Q: The target is the transcription factor Pcc1 from Saccharomycetales: MATSLPYTLNLSIPFESARQAEIACKTLSPDPILKVNELNVKYSHDSNTLTCAFSGVSDRVIRVAVSNVIDNIKTIIECMDEFDGKEDELFQ

The starting nanobody, numbered sequentially along its chain, is: QVQLQESGGGLVQAGGSLRLSCAASGSIARFHTLDWDRQAPGKQRELVATIARSGIKAYADSVKGRFTISRDNAKNTVYLQMNSLKPEDTAVYYCNAFGKIGPGEYPDYWGQGTQVTVSS

Modelled complex:
């Protein structure tokens, strides 16, 4: 099997609100028909918490993925702050 | 070229608390993340908590709500506050500084580890 991903990690990321966690989850979620031979990441949310489930070919691959998810979350949070109270303007 | 030294490990009863410290020989402000990992005998090393340069924190599900990661850039020190300790938290705890300097360039630095033993 070319798709063995033996290293796993589940991370919980607290947000200020359930809305922020929900938006982050939906923004980060990949197309489910796409598979990565070296990495898979699944996102879910509950209350104020985003949960990230990583599977990868090595510990190193997972740590790089964690780093990239954190960068994406920072960008998402900055976008939420810039458009706070202007969310209707984002939907045309 | 950053050297990391953990301290604060020891023997504690279940339900107790410990605070781990990781002193760095140089600036920690530049690292993308600062992590605490642990490894119990016969198990793979696992990430326990991470704190980004941005301040974003993440925790393994097994420790969320019980452990808190923090950093003091002025003292070049990373902390792990461990509350409500359980026997399954028994492990060697490692500090890790993870860099991100470009595509495919992710240098990291590890400490020597500190033993935490939680008795029932």
């Amino acid at each position: 099997m070319a798709t063995s991903l033996p290293y796993t990690l589940n991370l919980s990321i607290p947000f200020e609100s359930a809305r922020q966690a929900e938006i982050a989850c939906k923004t980060l979620s990949p197309d489910p028909i796409l598979k990565v031979n070296e990495l898979n990441v699944k996102y879910s949310h509950d209350s104020n918490t985003l949960t990230c489930a990583f599977s990868g070919v090595s510990d190193r691959v997972i740590r790089v993925a964690v780093s990239n998810v954190i960068d994406n979350i920072k960008t998402i949070i900055e976008c939420m702050d810039e458009f706070d109270g202007k969310e209707d303007e984002l939907f045309q | 070229q950053v050297q990391l030294q953990e301290s604060g490990g020891g023997l504690v009863q279940a339900g107790g608390s410990l605070r781990l410290s990781c002193a760095a020989s140089g600036s920690i402000a530049r690292f993308h993340t600062l992590d605490w990992d642990r490894q119990a005998p016969g198990k793979q090393r696992e990430l326990v908590a991470t704190i980004a340069r941005s301040g974003i924190k993440a925790y393994a599900d097994s420790v969320k709500g019980r452990f808190t990661i923090s950093r003091d850039n002025a003292k070049n020190t990373v902390y792990l506050q461990m509350n409500s300790l359980k026997p399954e938290d028994t492990a060697v705890y490692y500090c890790n500084a993870f860099g991100k300097i470009g595509p495919g360039e992710y240098p990291d630095y590890w400490g020597q580890g500190t033993q935490v033993t939680v008795s029932s």

A: Every structure and every gain, loss or neutral effect discussed here is a computational estimate, not a measurement.

Q: The first design changes the nanobody's Ala58 to Ile and Lys100 to Tyr. Ala58, in CDR2, rests against target Leu11 and Ile13. Lys100, in CDR3, hydrogen-bonds to target Asn68 and forms a salt bridge with Asp71. What happens?

A: The pair is expected to reduce affinity sharply, and no reliable binding pose emerges. Isoleucine may crowd the target's strand, and tyrosine cannot form the salt bridge, but their effects cannot be separated. The starting design remains the current lead.

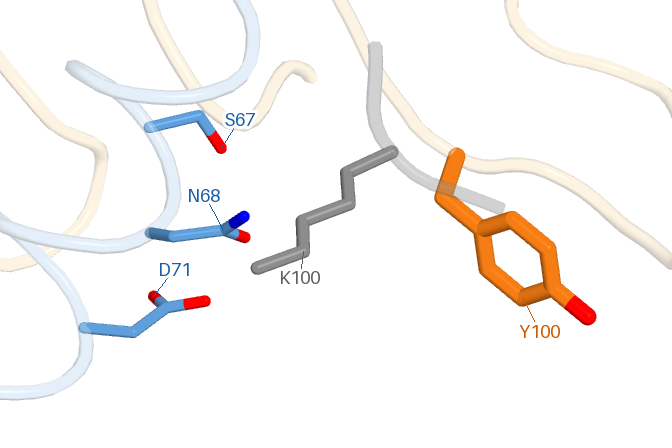
Lys100 to Tyr, overlaid on the earlier pose near target Ser67, Asn68 and Asp71, with the old side chain gray, the new one orange and the target blue. Throughout, dashed lines are the polar contacts of just the one model drawn; a bond that most other predictions lack is treated as absent in the text.

Q: What about Phe98 to Ile? This CDR3 ring lies against Arg63, Val64 and Ser67 on a target helix.

A: That design is predicted to bind more weakly and is set aside. Ile98 touches only Arg63, and the hydrogen bond to target Asn68 passes from the nanobody's Lys100 to Tyr106. Isoleucine, branching close to the backbone, may fit this surface poorly.

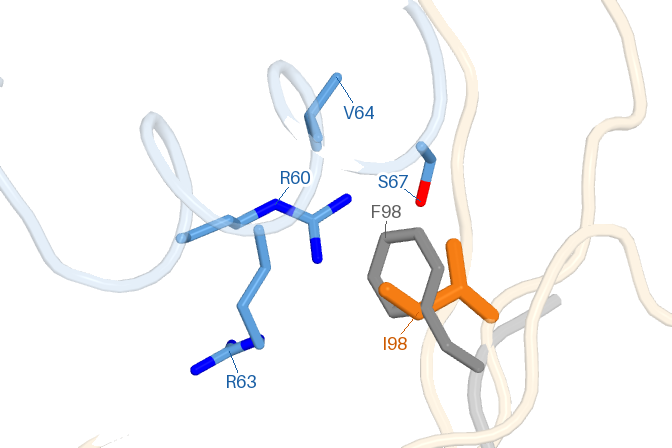
Phe98 to Ile, with target Arg60, Arg63, Val64 and Ser67.

Q: And Phe98 to Leu with Asp108 to Glu? Asp108, also in CDR3, pairs with target Arg60.

A: Together they are expected to enhance affinity, giving a new lead. Leu98, like isoleucine, touches only Arg63, and Tyr106 again takes over the Asn68 bond, while Glu108 bridges both target Arg60 and Arg63. Glutamate's longer reach is a plausible reason, though neither mutation appears alone.

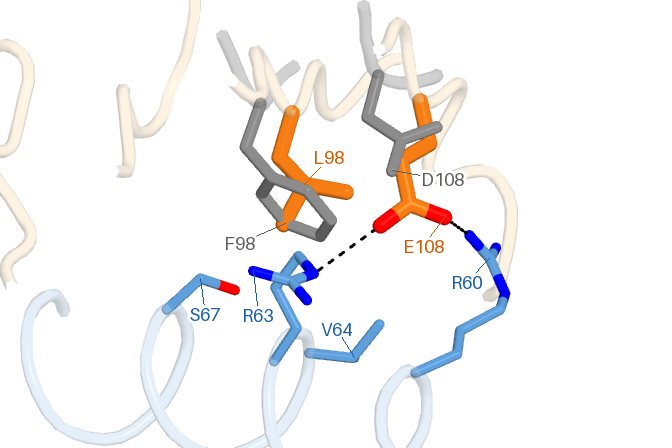
Phe98 to Leu and Asp108 to Glu, with target Arg60, Arg63, Val64 and Ser67.

Q: In the current lead, Lys100 still pairs with target Asp71. How does Lys100 to Arg fare?

A: It is predicted to be tolerated, with no clear gain, so lysine stays. Arg100 keeps the salt bridge and bonds to target Asn68 in place of Tyr106. Either positive side chain seems to serve.

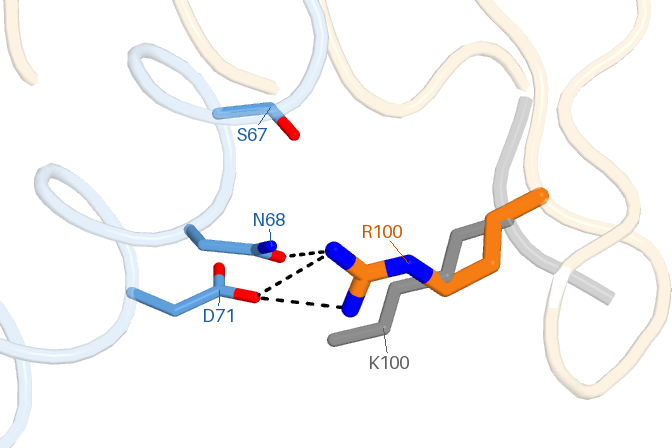
Lys100 to Arg, with target Ser67, Asn68 and Asp71.

Q: What does Ala58 to Pro do, where alanine meets target Leu11 and Ile13?

A: A weaker binder is expected, so alanine stays. Pro58 keeps both contacts and adds target Ile70, which does not explain the loss. Proline may strain the backbone beside the nanobody's Tyr59, which bonds to the target's strand.

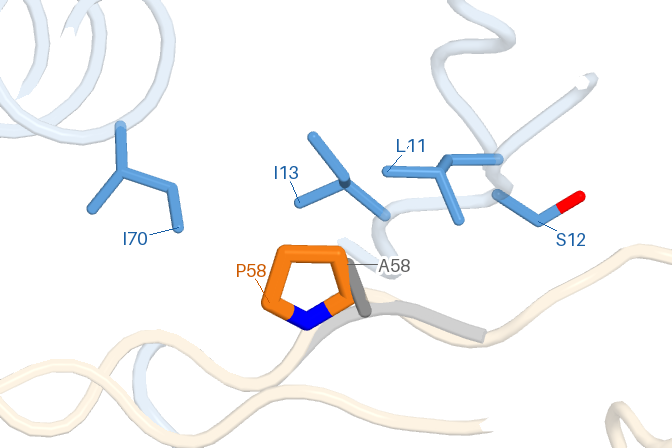
Ala58 to Pro, with target Leu11, Ser12, Ile13 and Ile70.

Q: Suppose Ala58 goes to Asn and Ile56 to Met. Ile56, in CDR2, nestles against target Ile70, Ile73 and Lys74.

A: The combination is predicted to be severely damaging, with no dependable pose, and is dropped. Asparagine brings a polar group to a greasy patch, and flexible methionine may fit less snugly. Either could be responsible.

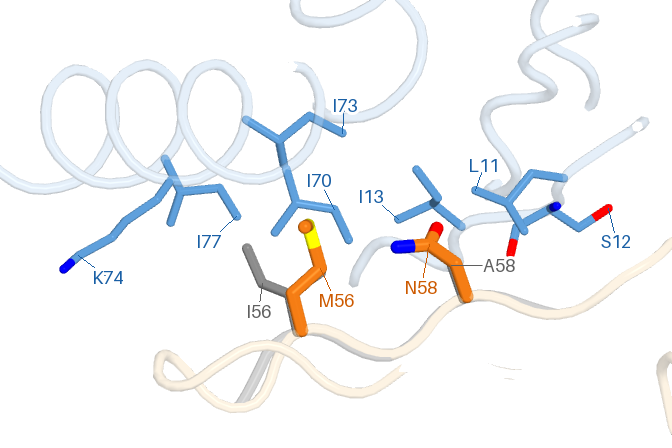
Ile56 to Met and Ala58 to Asn, overlaid on the earlier pose near target Leu11, Ile13, Ile70, Ile73 and Lys74.

Q: How about Asp35 to Glu with Thr50 to Ser? Asp35, in CDR1, pairs with target Arg63, while Thr50, in CDR2, grazes target Val66 and Ile70.

A: Affinity is expected to fall, and the current lead stands. Glu35 keeps the salt bridge and Ser50 brushes only Ile70, but the nanobody's Asn96 and Leu98 lose touch with Arg63. The longer acid may displace that arginine, though the lost threonine methyl could also matter.

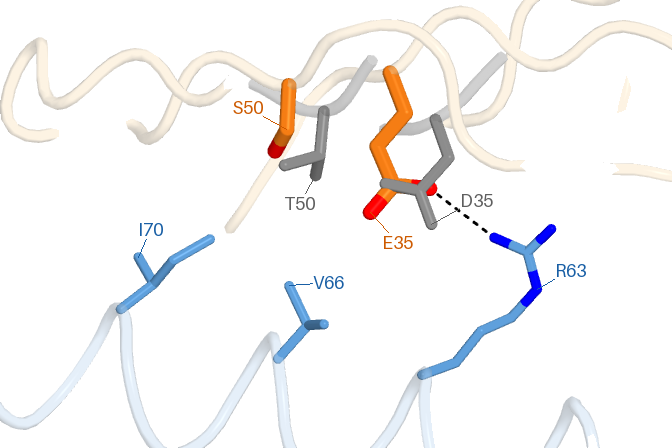
Asp35 to Glu and Thr50 to Ser, with target Arg63, Val66 and Ile70.

Q: Tyr106, in CDR3, covers target Val64, hydrogen-bonds to Asn68 and binds Arg60 through its backbone. What follows from Tyr106 to Arg?

A: Much weaker binding is predicted, so tyrosine stays. Arg106 keeps the backbone bond and bonds to target Ser67 and Asn68, but leaves Val64, and the nanobody's Lys100 loses its salt bridge. The polar contacts apparently cannot replace the ring's packing.

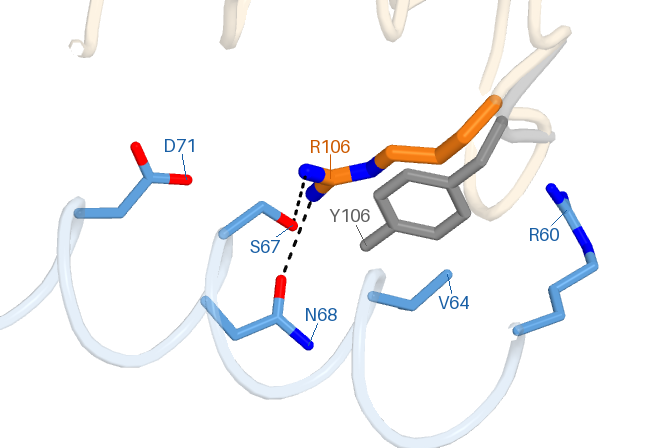
Tyr106 to Arg, with target Arg60, Val64, Ser67, Asn68 and Asp71.

Q: His32, in CDR1, leans on target Ser67 and hydrogen-bonds to Asp71. What about His32 to Asn?

A: This design is predicted to bind more tightly and becomes the current lead. Asn32 hydrogen-bonds to both residues, and the nanobody's Lys100 regains its bond to target Asn68. A compact amide seems well matched to this polar stretch of helix.

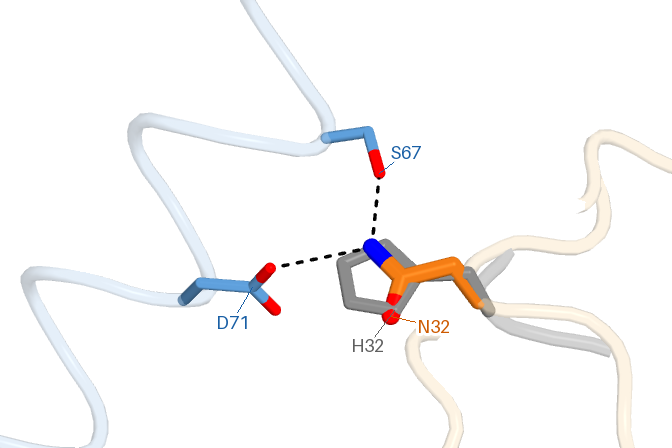
His32 to Asn, with target Ser67 and Asp71.

Q: Next come Ser54 to Ala, where CDR2 touches target Lys74, and Tyr106 to Ala, beside target Arg60, Val64 and Asn68. What results?

A: A far weaker binder is expected, and neither is kept. Ala54 still touches Lys74, but Ala106 retains only its backbone bond, and Lys100 loses both target Asn68 and Asp71. Tyrosine may help position Lys100, as the arginine variant also suggests, though Ala54 may contribute to the loss.

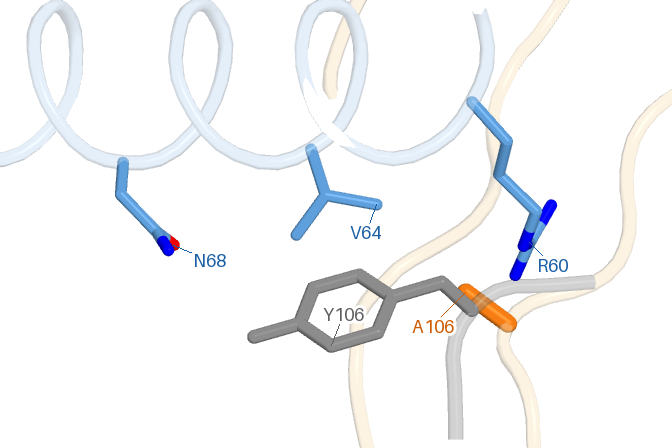
Tyr106 to Ala, with target Arg60, Val64 and Asn68.

Q: And Asn32 to Leu, at the position bonding to target Ser67 and Asp71?

A: It is predicted to be highly damaging, so asparagine stays. Leu32 merely rests on Ser67, and distant framework contacts with target Tyr7 and Asn10 disappear. Leucine is similar in size, so the lost hydrogen bonds probably matter most.

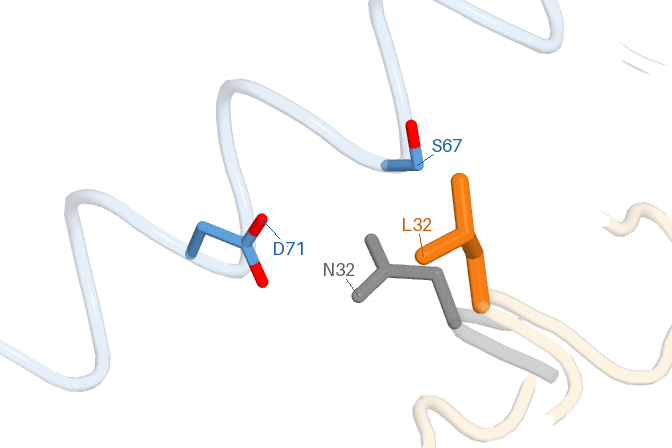
Asn32 to Leu, with target Ser67 and Asp71.

Q: In CDR2, Gly55 has no lasting target contact, and Tyr59 bonds backbone to backbone with target Ser12. What of Gly55 to Asp with Tyr59 to Ser?

A: These mutations are predicted to be advantageous, and both enter the current lead. Ser59 keeps the backbone bond, which needs no particular side chain, and Asp55 makes no lasting contact. The contacts do not explain the gain.

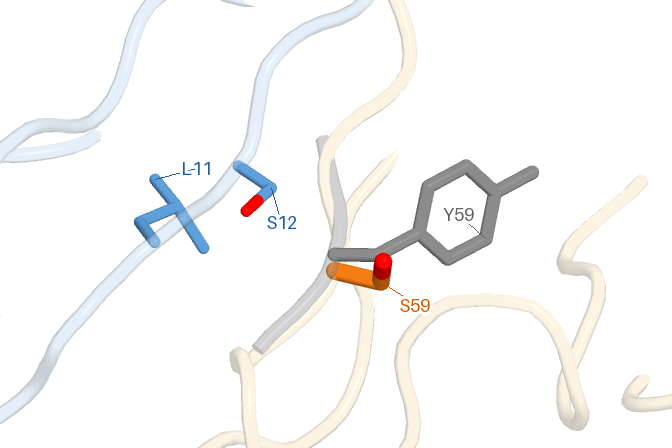
Tyr59 to Ser, with target Leu11 and Ser12.

Q: Asn96, at the base of CDR3, only skims target Arg63. How does Asn96 to Tyr do?

A: It is expected to reduce affinity and is left out. Tyr96 presses on Arg63, but the nanobody's Asp35 stops packing there and its Arg45 loses a salt bridge to target Asp59. The ring probably disturbs this charged network.

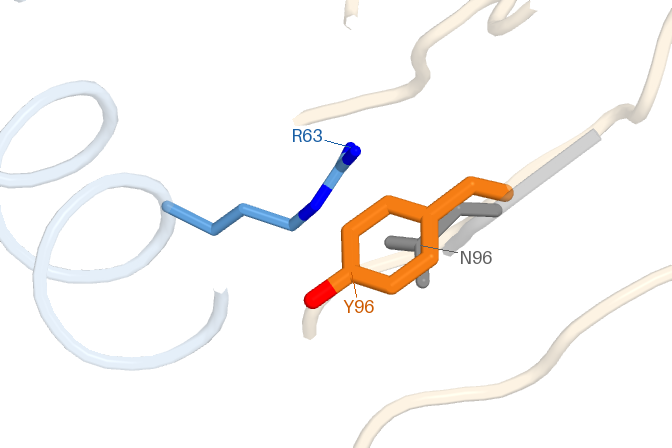
Asn96 to Tyr, with target Arg63.

Q: What about Thr50 to Tyr, where threonine lightly touches target Val66 and Ile70?

A: The design is predicted to bind far more weakly, so threonine stays. Tyr50 contacts target Val66, Ser67 and Ile70 and bonds to Ser67's backbone. However, the nanobody's Asp35 loses its salt bridge, Ala58 leaves target Ile13, and Ser59 loses its backbone bond. The ring may wedge the surfaces apart.

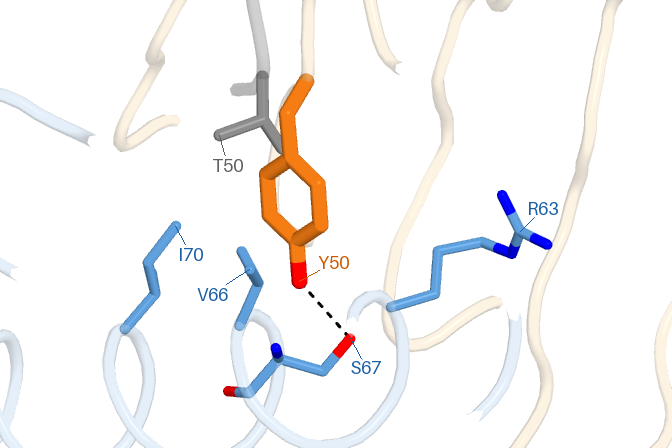
Thr50 to Tyr, with target Arg63, Val66, Ser67 and Ile70.

Q: Consider Asn32 to Leu with Ser59 to Tyr. Asn32 bonds to target Ser67 and Asp71, and Ser59 to the backbone of target Ser12.

A: A large drop in affinity is expected, and the current lead holds. Tyr59 preserves the backbone bond, while Leu32 again forfeits both hydrogen bonds. Leucine is the likelier cause, given its similar predicted effect alone.

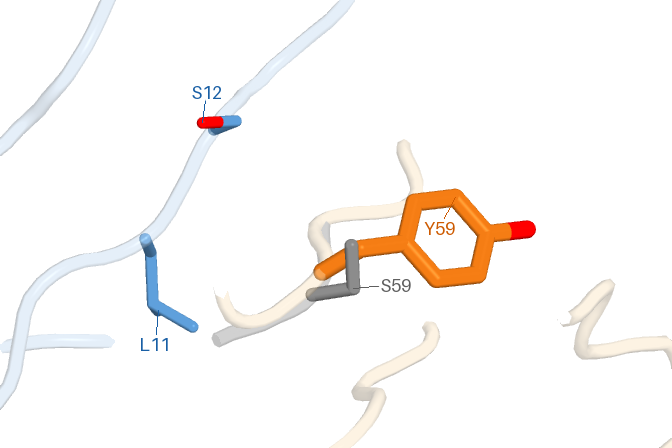
Ser59 to Tyr, with target Leu11 and Ser12.

Q: And Thr33 to Ser with Gly99 to Glu? Thr33, in CDR1, sits against target Ser67, while Gly99, in CDR3, has no persistent contact.

A: Predicted affinity is essentially unchanged, and the pair is not adopted. Ser33 only grazes Ser67, and Glu99 finds no partner. The nanobody's Lys100 gains a bond to Ser67, perhaps offsetting the contacts that Asp35 and Leu98 lose with target Arg63.

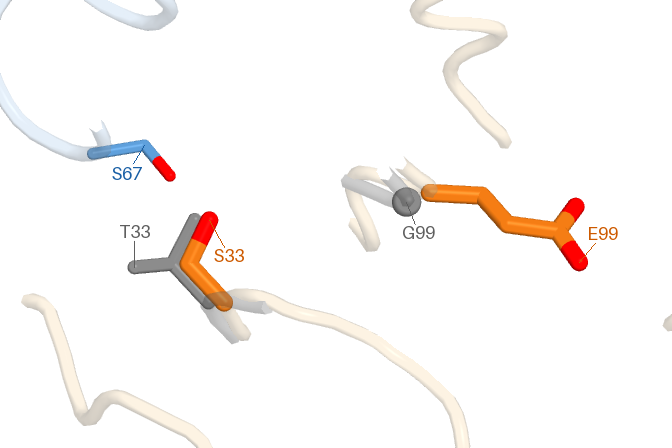
Thr33 to Ser and Gly99 to Glu, with target Ser67.

Q: Which design is best overall?

A: The one carrying His32 to Asn, Gly55 to Asp, Tyr59 to Ser, Phe98 to Leu and Asp108 to Glu. It is predicted to bind much more tightly than the start, with a confidently modelled interface: QVQLQESGGGLVQAGGSLRLSCAASGSIARFNTLDWDRQAPGKQRELVATIARSDIKASADSVKGRFTISRDNAKNTVYLQMNSLKPEDTAVYYCNALGKIGPGEYPEYWGQGTQVTVSS

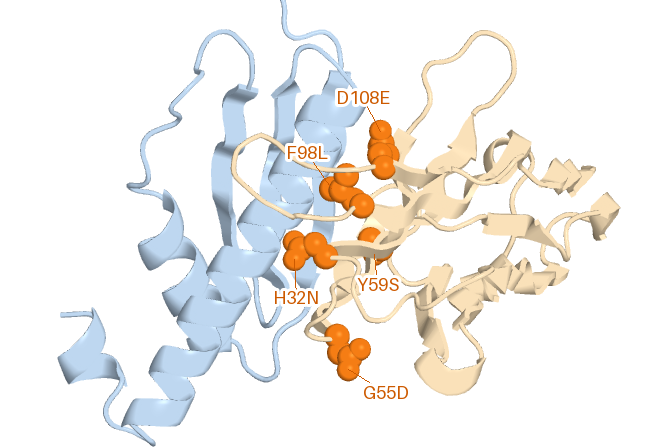
The final complex, with the target pale blue, the nanobody pale orange and side chains that differ from the start as orange spheres.

Q: What does this target want from a binder?

A: The predictions favor acids at nanobody positions 35, 37 and 108 facing target Arg63, with Glu108 also reaching Arg60 and Leu98 packing alongside. Further along that helix, they favor a compact hydrogen-bonding residue at 32 for target Ser67 and Asp71, lysine or arginine at 100 for Asp71, and tyrosine at 106 over Val64.

The best design also sets nonpolar Ile56 against target Ile70 and Ile73, and small Ala58 against Leu11 and Ile13. Backbone bonds from positions 59 and 61 hold the target's strand at Ser12 and Asn10.

The predictions argue against leucine at 32, proline at 58, isoleucine at 98, removing the ring at 106, and bulky rings at 50 or 96, where new contacts come at the expense of existing ones.